A Minibinder Against a RidA Family Protein

The most distinctive residue at this site is an arginine on a helix of the target, a RidA family protein. Its side chain offers a positive charge, several hydrogen-bonding groups and a carbon-rich stretch on which nonpolar side chains can rest, so a binder can approach it in more than one way. The case followed here is an 83-residue minibinder. None of the proteins described was made or tested in a laboratory: the structures and the binding effects alike are computed.

Target sequence: MPADRTPVTAQGAPRPGGPYSHGIRTAGPLLFLAGQVPIDPATNQQVGGPIEQQAGQALENLRTVAAAAGGRLEDAVSVRVFLADMADFPALNEVYRRYFAEPFPARTTIQSNLPGFAVEIDAVIALPPEAT

Starting binder sequence: SEREVEVRKVSDSLLLLIFRAGDLTIYAVGIRDVRSPDPDEVVVTARIVDAEGRTKEVEEFTSRGLDEALEDIAEFIEEVLRR

The predicted pose of the binder on its target:
């Protein structure tokens, strides 16, 4: 059984301006993921470079943790993105679109002081229902 | 010569590549697109950066799988070097 994720449609709300939903309803269960930064898990060292390199690594780190709990990153219901520089937002969205599909998670993206990283991302994941 | 290439297959879904030659840096990212009906589709984004760290160009193309993406990135790099 797939994870339960139902987008909220609100006639009086603005149209979404990017790859996100205004809200996602779910019956659960839920997995709350800590934020991931662009650390290479094989070396435990920072991945540098432009946002595509760093966001890709951070998203793969989230995918790894989700999988360890039996979840899939694409089943996220809520995502927060923290960018060191909002000029990176368009390029971040292009990477992000490769990791999520409709219905997109609810999302907030803000600029934040990050210690040497271009990006940090966390997520709440809907898990498949318990079989028993 | 002074060409440097770093390639990291981070997962079955993500390829990272950095190419450096003189004042030129090319960053390439290949991502298996979860939205694609083709399970082999990889979207490549290549960013050309000058010596001052300024983005000169961003190109996007598709490949079938990470191995082909690596070959297509290499071909793109050779095209850039011929300019």
């Amino acid at each position: 059984m797939p994870a339960d994720r139902t987008p909220v449609t609100a006639q009086g709300a603005p149209r979404p301006g990017g790859p996100y939903s205004h809200g996602i309803r779910t019956a659960g269960p839920l997995l709350f993921l800590a934020g991931q930064v662009p650390i290479d898990p094989a070396t435990n060292q920072q991945v540098g470079g432009p946002i595509e390199q760093q966001a890709g690594q951070a998203l793969e780190n989230l995918r790894t943790v989700a999988a360890a709990a039996g979840g899939r990153l694409e089943d996220a219901v809520s995502v927060r993105v923290f960018l060191a520089d909002m000029a990176d937002f368009p390029a971040l969205n292009e990477v992000y679109r490769r990791y999520f599909a409709e219905p997109f998670p609810a999302r907030t993206t803000i600029q934040s002081n990050l210690p040497g990283f271009a990006v940090e991302i966390d997520a709440v994941i809907a898990l498949p229902p318990e079989a028993t | 010569s002074e060409r440097e290439v770093e390639v990291r297959k981070v997962s079955d879904s993500l390829l990272l590549l950095i190419f450096r030659a003189g004042d030129l840096t090319i960053y390439a990212v290949g991502i298996r697109d979860v939205r694609s009906p083709d399970p082999d589709e990889v979207v490549v984004t290549a960013r050309i950066v000058d010596a001052e760290g300024r983005t000169k160009e961003v190109e996007e193309f598709t490949s079938r799988g990470l191995d082909e993406a690596l070959e297509d990135i290499a071909e793109f790099i050779e095209e850039v070097l011929r300019r």

The arginine is Arg98 of the target. In the starting model, the binder's Asp33 formed a salt bridge with it, Ile31 and Val43 packed against it, and the backbone of Val34 hydrogen-bonded to its backbone. Farther along the site, the binder's second and third strands lay over the target's Gln53, while Arg8 on the first strand paired with the target's Asp40. Each variant below was compared with the reference, meaning the best design up to that point.

The first variant carried two substitutions, S11W and R47P. It scored far below the reference, which was kept. Ser11, on the first strand, had hydrogen-bonded to the target's Glu60; Arg47, on the fourth, had packed on Pro50 and formed a salt bridge with Glu52. The altered complex could not be placed reliably, so its new contacts cannot be read. R47P removed a positive charge that had faced an acidic residue, which may have contributed, but the two effects cannot be separated.

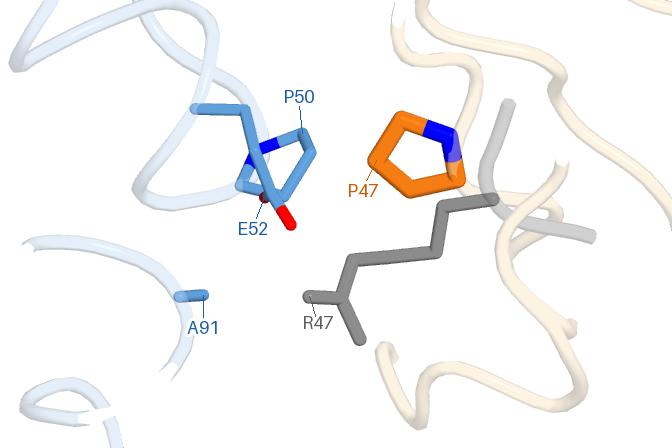
The R47P substitution, with the target's Pro50, Glu52 and Ala91; the old side chain is gray, the new one orange and the target's residues blue. These views use one predicted model apiece and draw its polar contacts as dashes; the text goes by what most predictions agree on, which may be fewer bonds.

In the next variant the substitution was I31S, on the third strand. It scored below the reference, which stayed in place. Ile31 had packed on the target's Val95, Arg98 and Tyr99; Ser31 instead made a hydrogen bond to Arg98. Around it, Val43 (through its backbone) and Thr45 gained hydrogen bonds to Arg98, while Asp33 lost its salt bridge there and Arg35 moved its packing from Ala101 to Arg97. The likely reason for the weaker predicted binding is that a small polar side chain could not replace the nonpolar contact.

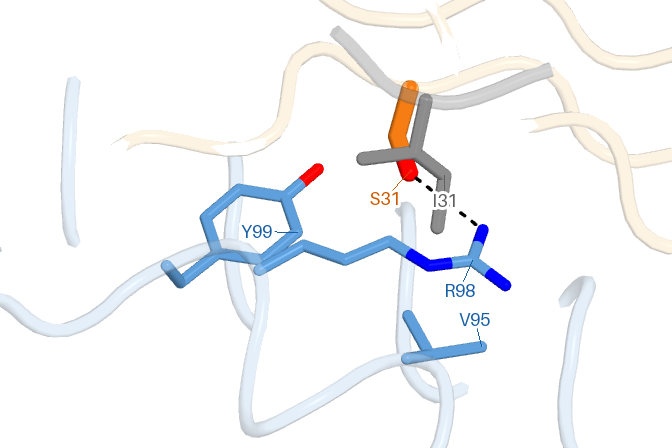
The I31S substitution, with the target's Val95, Arg98 and Tyr99.

Y27H and R47Y were then combined, and the pair was predicted to be severely damaging; the reference did not change. Tyr27, on the third strand, had packed on the target's Gly49, Pro50 and Gln53, next to Arg47 with its Pro50 contact and its salt bridge to Glu52. No dependable placement of the variant emerged. R47Y gave up the charge opposite Glu52, a plausible cost, though how much each substitution mattered remains unknown.

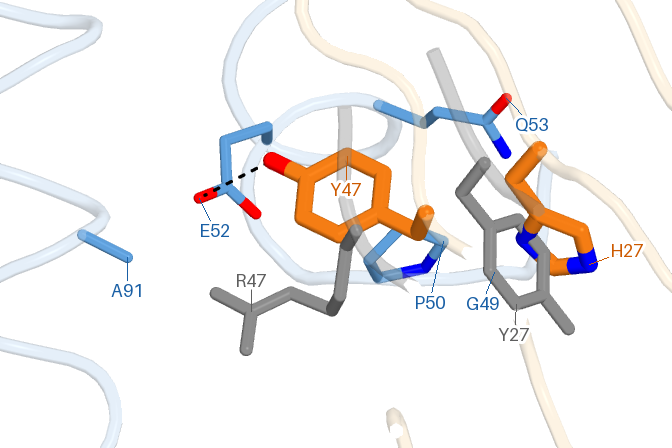
The Y27H and R47Y substitutions, with the target's Gly49, Pro50, Glu52, Gln53 and Ala91.

The following variant joined R8L on the first strand to L14I on the second. Its score fell far below that of the reference, which was retained. Arg8 had packed on and formed a salt bridge with the target's Asp40, and had hydrogen-bonded to Gln57; Leu14 had packed on Gly56 and Glu60. Here too the model gave no trustworthy arrangement. Leucine cannot pair with an aspartate as arginine does, so R8L may have been the costlier change, but the result belongs to the pair.

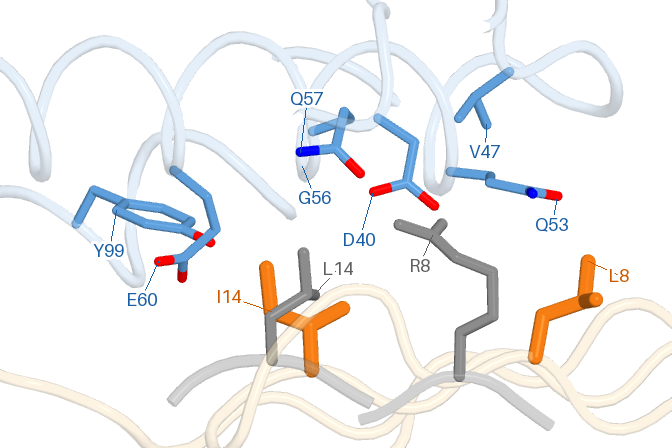
The R8L and L14I substitutions, with the target's Asp40, Val47, Gln53, Gly56, Gln57, Glu60 and Tyr99.

D33Q, in a loop, was paired with V43E, on the fourth strand. Predicted binding was far weaker, and the reference held. Both residues had met Arg98 of the target, Asp33 by packing and a salt bridge, Val43 by packing alone. The variant's position on the target was too uncertain to show what replaced them. D33Q removed a negative charge facing Arg98, yet V43E brought one nearby, so charge alone does not account for the size of the loss.

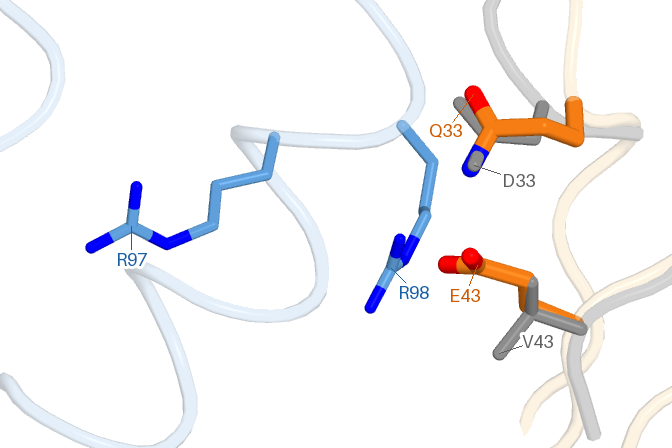
The D33Q and V43E substitutions, laid onto the earlier design's pose, with the target's Arg97 and Arg98.

S11V was tried by itself on the first strand. This variant scored far below the reference, which was not replaced. Ser11 had hydrogen-bonded to the target's Glu60, whereas Val11 made no lasting contact. Ser13 picked up a hydrogen bond to Glu60 and Arg35 packed on Arg97, but Val29 no longer packed on Gln53. Valine's side chain cannot hydrogen-bond, which probably left the acidic Glu60 less well satisfied at this point.

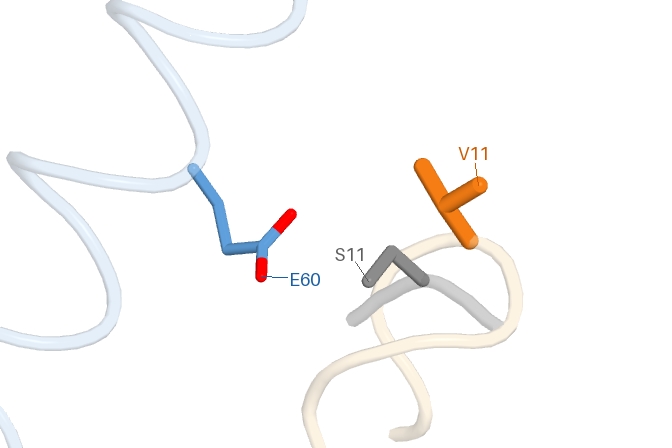
The S11V substitution, with the target's Glu60.

I31F, a single substitution on the third strand, was predicted to be strongly damaging, so the reference remained. Phe31 still packed on the target's Val95, Arg98 and Tyr99, just as Ile31 had. Val34 even gained packing on Arg98, and the binder's Glu60 no longer sat close to the like-charged Glu94. The listed contacts therefore do not explain the drop; the larger aromatic ring may simply have fitted poorly.

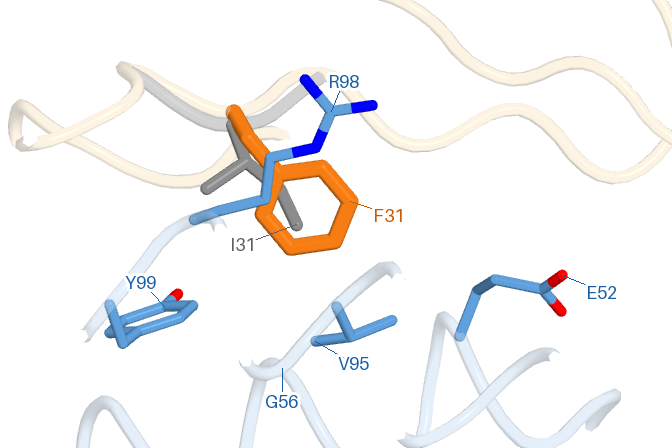
The I31F substitution, with the target's Glu52, Gly56, Val95, Arg98 and Tyr99.

L16M was a single substitution on the second strand. It scored above the reference and became the new one. Leu16 had packed only on the target's Gln53; Met16 packed on Val47, Gln53 and Gln57. Methionine is longer and more flexible than leucine while still largely nonpolar, which probably let it cover more of this surface.

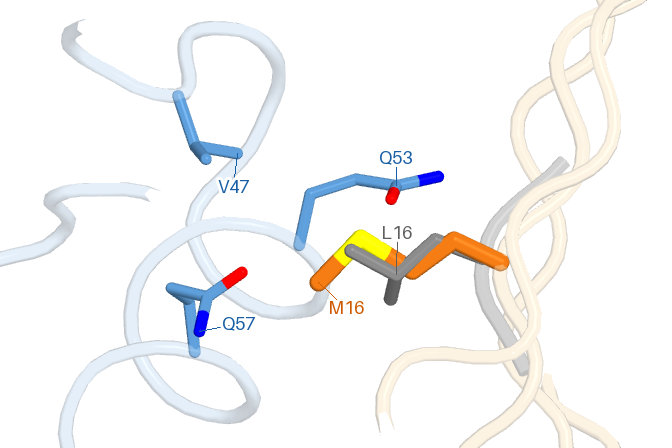
The L16M substitution, with the target's Val47, Gln53 and Gln57.

With Met16 in place, R8K on the first strand was joined to E41R on the fourth. The variant scored about level with the reference, which was kept. Lys8 preserved the salt bridge to the target's Asp40 but lost Arg8's packing there and its hydrogen bond to Gln57. Residue 41 had no steady contact with the target before or after. Elsewhere, Ser13 lost a hydrogen bond to Arg63 and Arg35 its packing on Phe100. Keeping the positive charge at position 8 may be why the pair was tolerated.

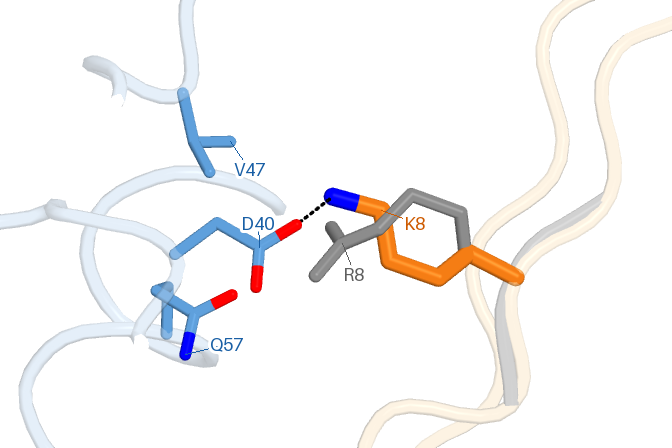
The R8K substitution from the pair with E41R, with the target's Asp40, Val47 and Gln57.

R8K was also examined alone. Again the score was about equal to that of the reference, and nothing was carried forward. The salt bridge to the target's Asp40 survived, while the packing on Asp40 and the hydrogen bond to Gln57 disappeared, as did Ser13's hydrogen bond to Arg63. This variant isolates the exchange: lysine was predicted to be tolerated in place of arginine, presumably because it carries the same charge.

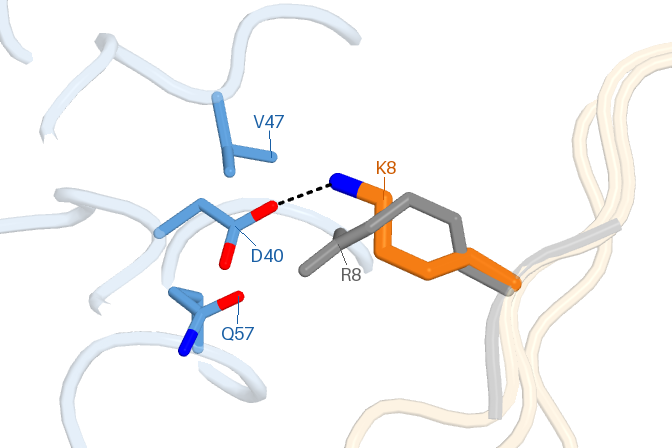
The R8K substitution made alone, with the target's Asp40, Val47 and Gln57.

Next came V29T, on the third strand, together with E41R, on the fourth. Predicted binding was stronger, and the variant became the reference with both substitutions. Val29 had packed on the target's Glu52 and Gln53; Thr29 kept that packing and added a hydrogen bond to Gln53. Residue 41 still had no steady contact, and Val34 gained packing on Arg98. Threonine is close to valine in size but has a hydroxyl group, a likely source of benefit beside a glutamine. V29T was not tested without E41R, however, so the credit stays shared.

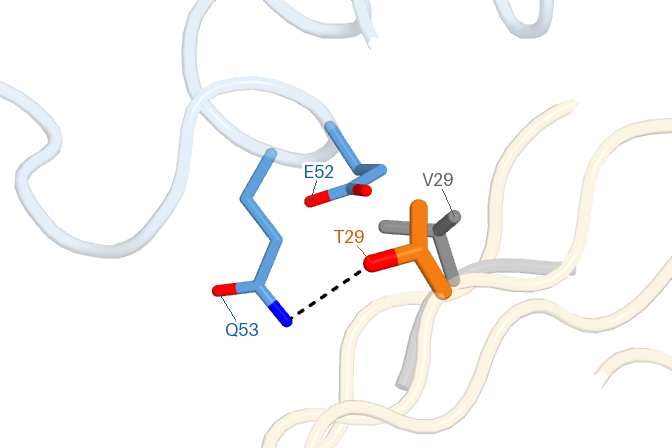
The V29T substitution, with the target's Glu52 and Gln53.

L17M altered a single position on the second strand. The score was essentially unchanged, and the reference stood. Leu17 met the target through a hydrogen bond from its backbone to Gln53, and Met17 made the same bond. Since the backbone did the work, swapping one nonpolar side chain for another would be expected to matter little.

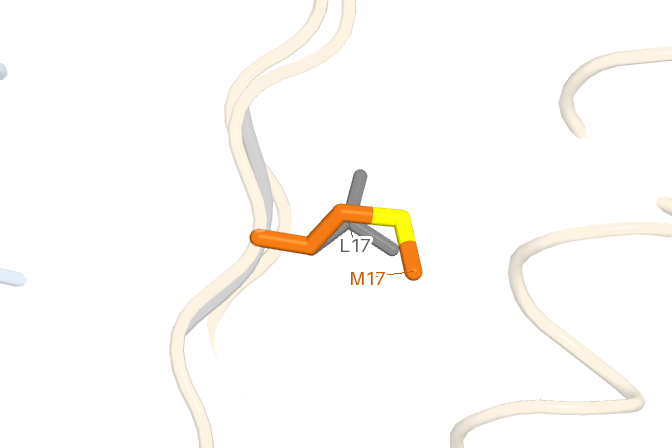
The L17M substitution; no target residue is close enough to be drawn.

M16Q, on the second strand, was combined with I31V, on the third. The variant scored below the reference, which was retained. Met16 had packed on the target's Val47, Gln53 and Gln57; Gln16 kept only Gln53, adding a hydrogen bond to its backbone. Val31 still packed on Arg98 and Tyr99 but no longer on Val95. Both positions lost nonpolar contact, a reasonable explanation for the weaker prediction, though not one that can be divided between them.

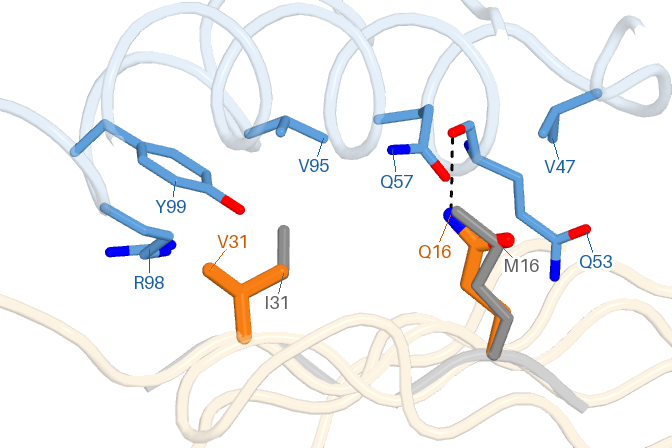
The M16Q and I31V substitutions, with the target's Val47, Gln53, Gln57, Val95, Arg98 and Tyr99.

Y27F, on the third strand, and V34E, in the loop after it, were introduced together. They were predicted to be highly damaging, and the reference was unchanged. Phe27 packed on the target's Gly49 and Pro50, as Tyr27 had in the reference. Val34 had packed on Glu74, Arg98, Tyr99 and Phe100 and shared a backbone hydrogen bond with Arg98. Glu34 had none of these contacts and lay close to Glu74. Repulsion between like charges there is a likely contributor, but a cost from Y27F cannot be excluded.

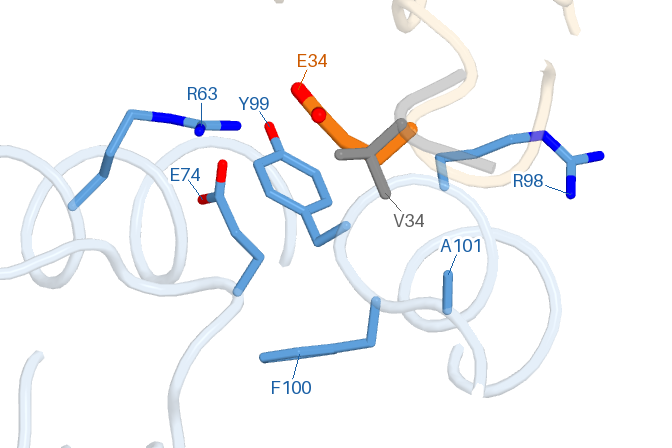
The V34E substitution, with the target's Arg63, Glu74, Arg98, Tyr99, Phe100 and Ala101.

M16L and T29V put the starting residues back at two positions while Arg41 remained. Scoring below the reference, this variant was not adopted. Leu16 packed only on the target's Gln53, losing Val47 and Gln57. Val29 kept its packing on Glu52 and Gln53 but not the hydrogen bond to Gln53, and Ser11 lost its packing on Glu60. The shorter side chain at 16 and the missing hydroxyl at 29 may both have counted; Arg41 alone did not preserve the predicted gain.

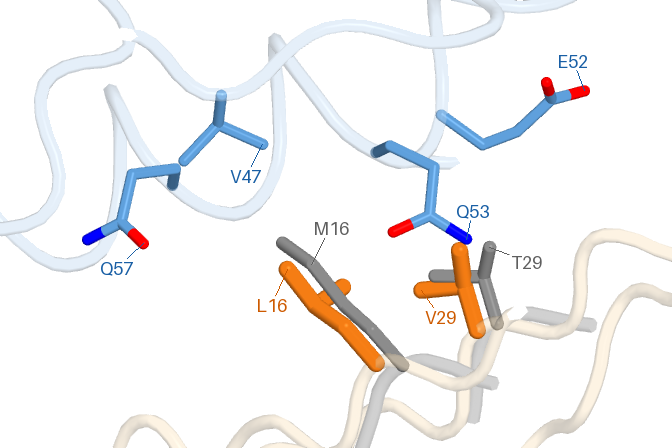
The M16L and T29V substitutions, with the target's Val47, Glu52, Gln53 and Gln57.

I18L, on the second strand, accompanied I31L, on the third. The pair scored below the reference, which was kept. Ile18 had made only marginal contact with the target's Gln53, and Leu18 made none that lasted. Leu31 packed on Val95, Arg98 and Tyr99, the same residues as Ile31, and the binder's Glu60 was no longer near the like-charged Glu94. The contacts offer no clear reason for the loss. Leucine and isoleucine are equal in size but differ in shape, which may have mattered at 31.

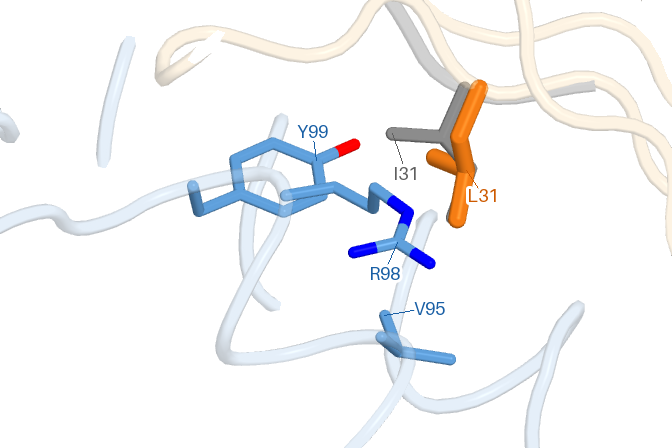
The I31L substitution, with the target's Val95, Arg98 and Tyr99.

R8I, on the first strand, was paired with L17F, on the second. Predicted binding was far weaker, leaving the reference as it was. Ile8 had no steady contact with the target, so the salt bridge and packing at Asp40 and the hydrogen bond to Gln57 all vanished. Phe17 lost the backbone hydrogen bond to Gln53 and merely grazed that residue, and Ser11 stopped packing on Glu60. Loss of the positive charge at position 8 probably contributed, alongside whatever the bulkier residue at 17 disturbed.

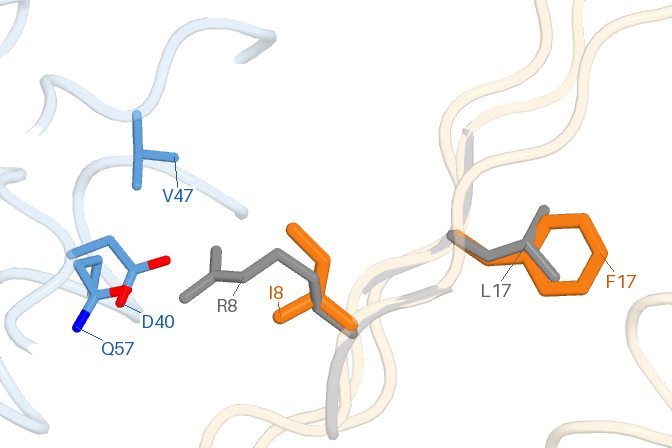
The R8I and L17F substitutions, with the target's Asp40, Val47 and Gln57.

Y27L stood alone on the third strand. It scored far below the reference, which was kept. Tyr27 had packed on the target's Gly49 and Pro50; Leu27 retained Pro50 only. A leucine lacks the broad aromatic ring that can lie against glycine and proline, and this probably accounts for at least part of the loss.

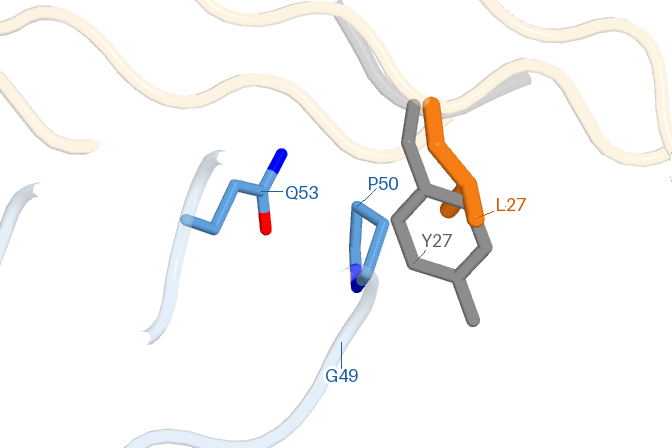
The Y27L substitution, with the target's Gly49, Pro50 and Gln53.

The best design overall was therefore the reference carrying L16M, V29T and E41R. It scored far above the starting design, and its interface was modelled with confidence.

Final binder sequence: SEREVEVRKVSDSLLMLIFRAGDLTIYATGIRDVRSPDPDRVVVTARIVDAEGRTKEVEEFTSRGLDEALEDIAEFIEEVLRR

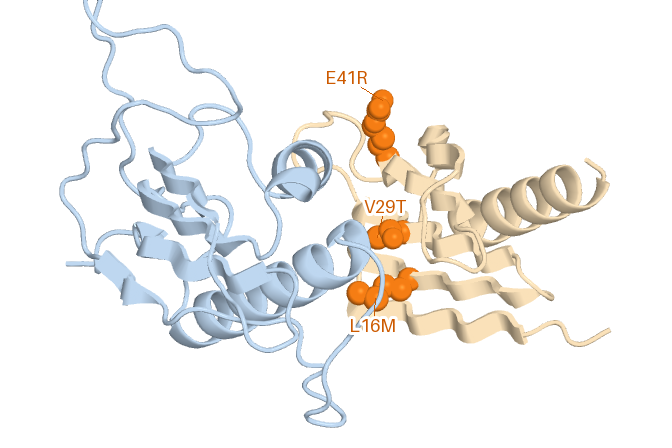
The whole final complex, with the target in pale blue, the binder in pale orange and the side chains that differ from the start shown as orange spheres.

Taken together, the predictions favored a binder that matched each part of this target with a different kind of side chain. Around Val95, Arg98 and Tyr99, position 31 favored isoleucine: serine and phenylalanine each scored lower alone, and valine and leucine did so within pairs. Keeping the same contacts was not enough there. Over Val47, Gln53 and Gln57, position 16 favored a long, flexible, nonpolar side chain, with methionine better than leucine. Position 27, against Gly49 and Pro50, favored tyrosine; leucine was clearly worse, while histidine and phenylalanine were seen only in losing pairs.

Polar needs were just as local. Position 8 favored a positive charge facing Asp40, supplied about equally well by arginine or lysine, and both pairs that put a nonpolar residue there scored far lower. Position 11 favored serine, which could hydrogen-bond to Glu60. Threonine at 29 looked useful beside Gln53, though the evidence came from combinations. At 17, where the backbone made the contact, methionine was tolerated, whereas phenylalanine appeared only in a poor pair.

The remaining advice is more tentative, because it rests on paired substitutions. The predictions favored keeping Asp33 and Val43 by Arg98, keeping Arg47 opposite Glu52, and avoiding a negative charge at 34, near Glu74. Position 41 made no steady contact, and its arginine earned no separate credit.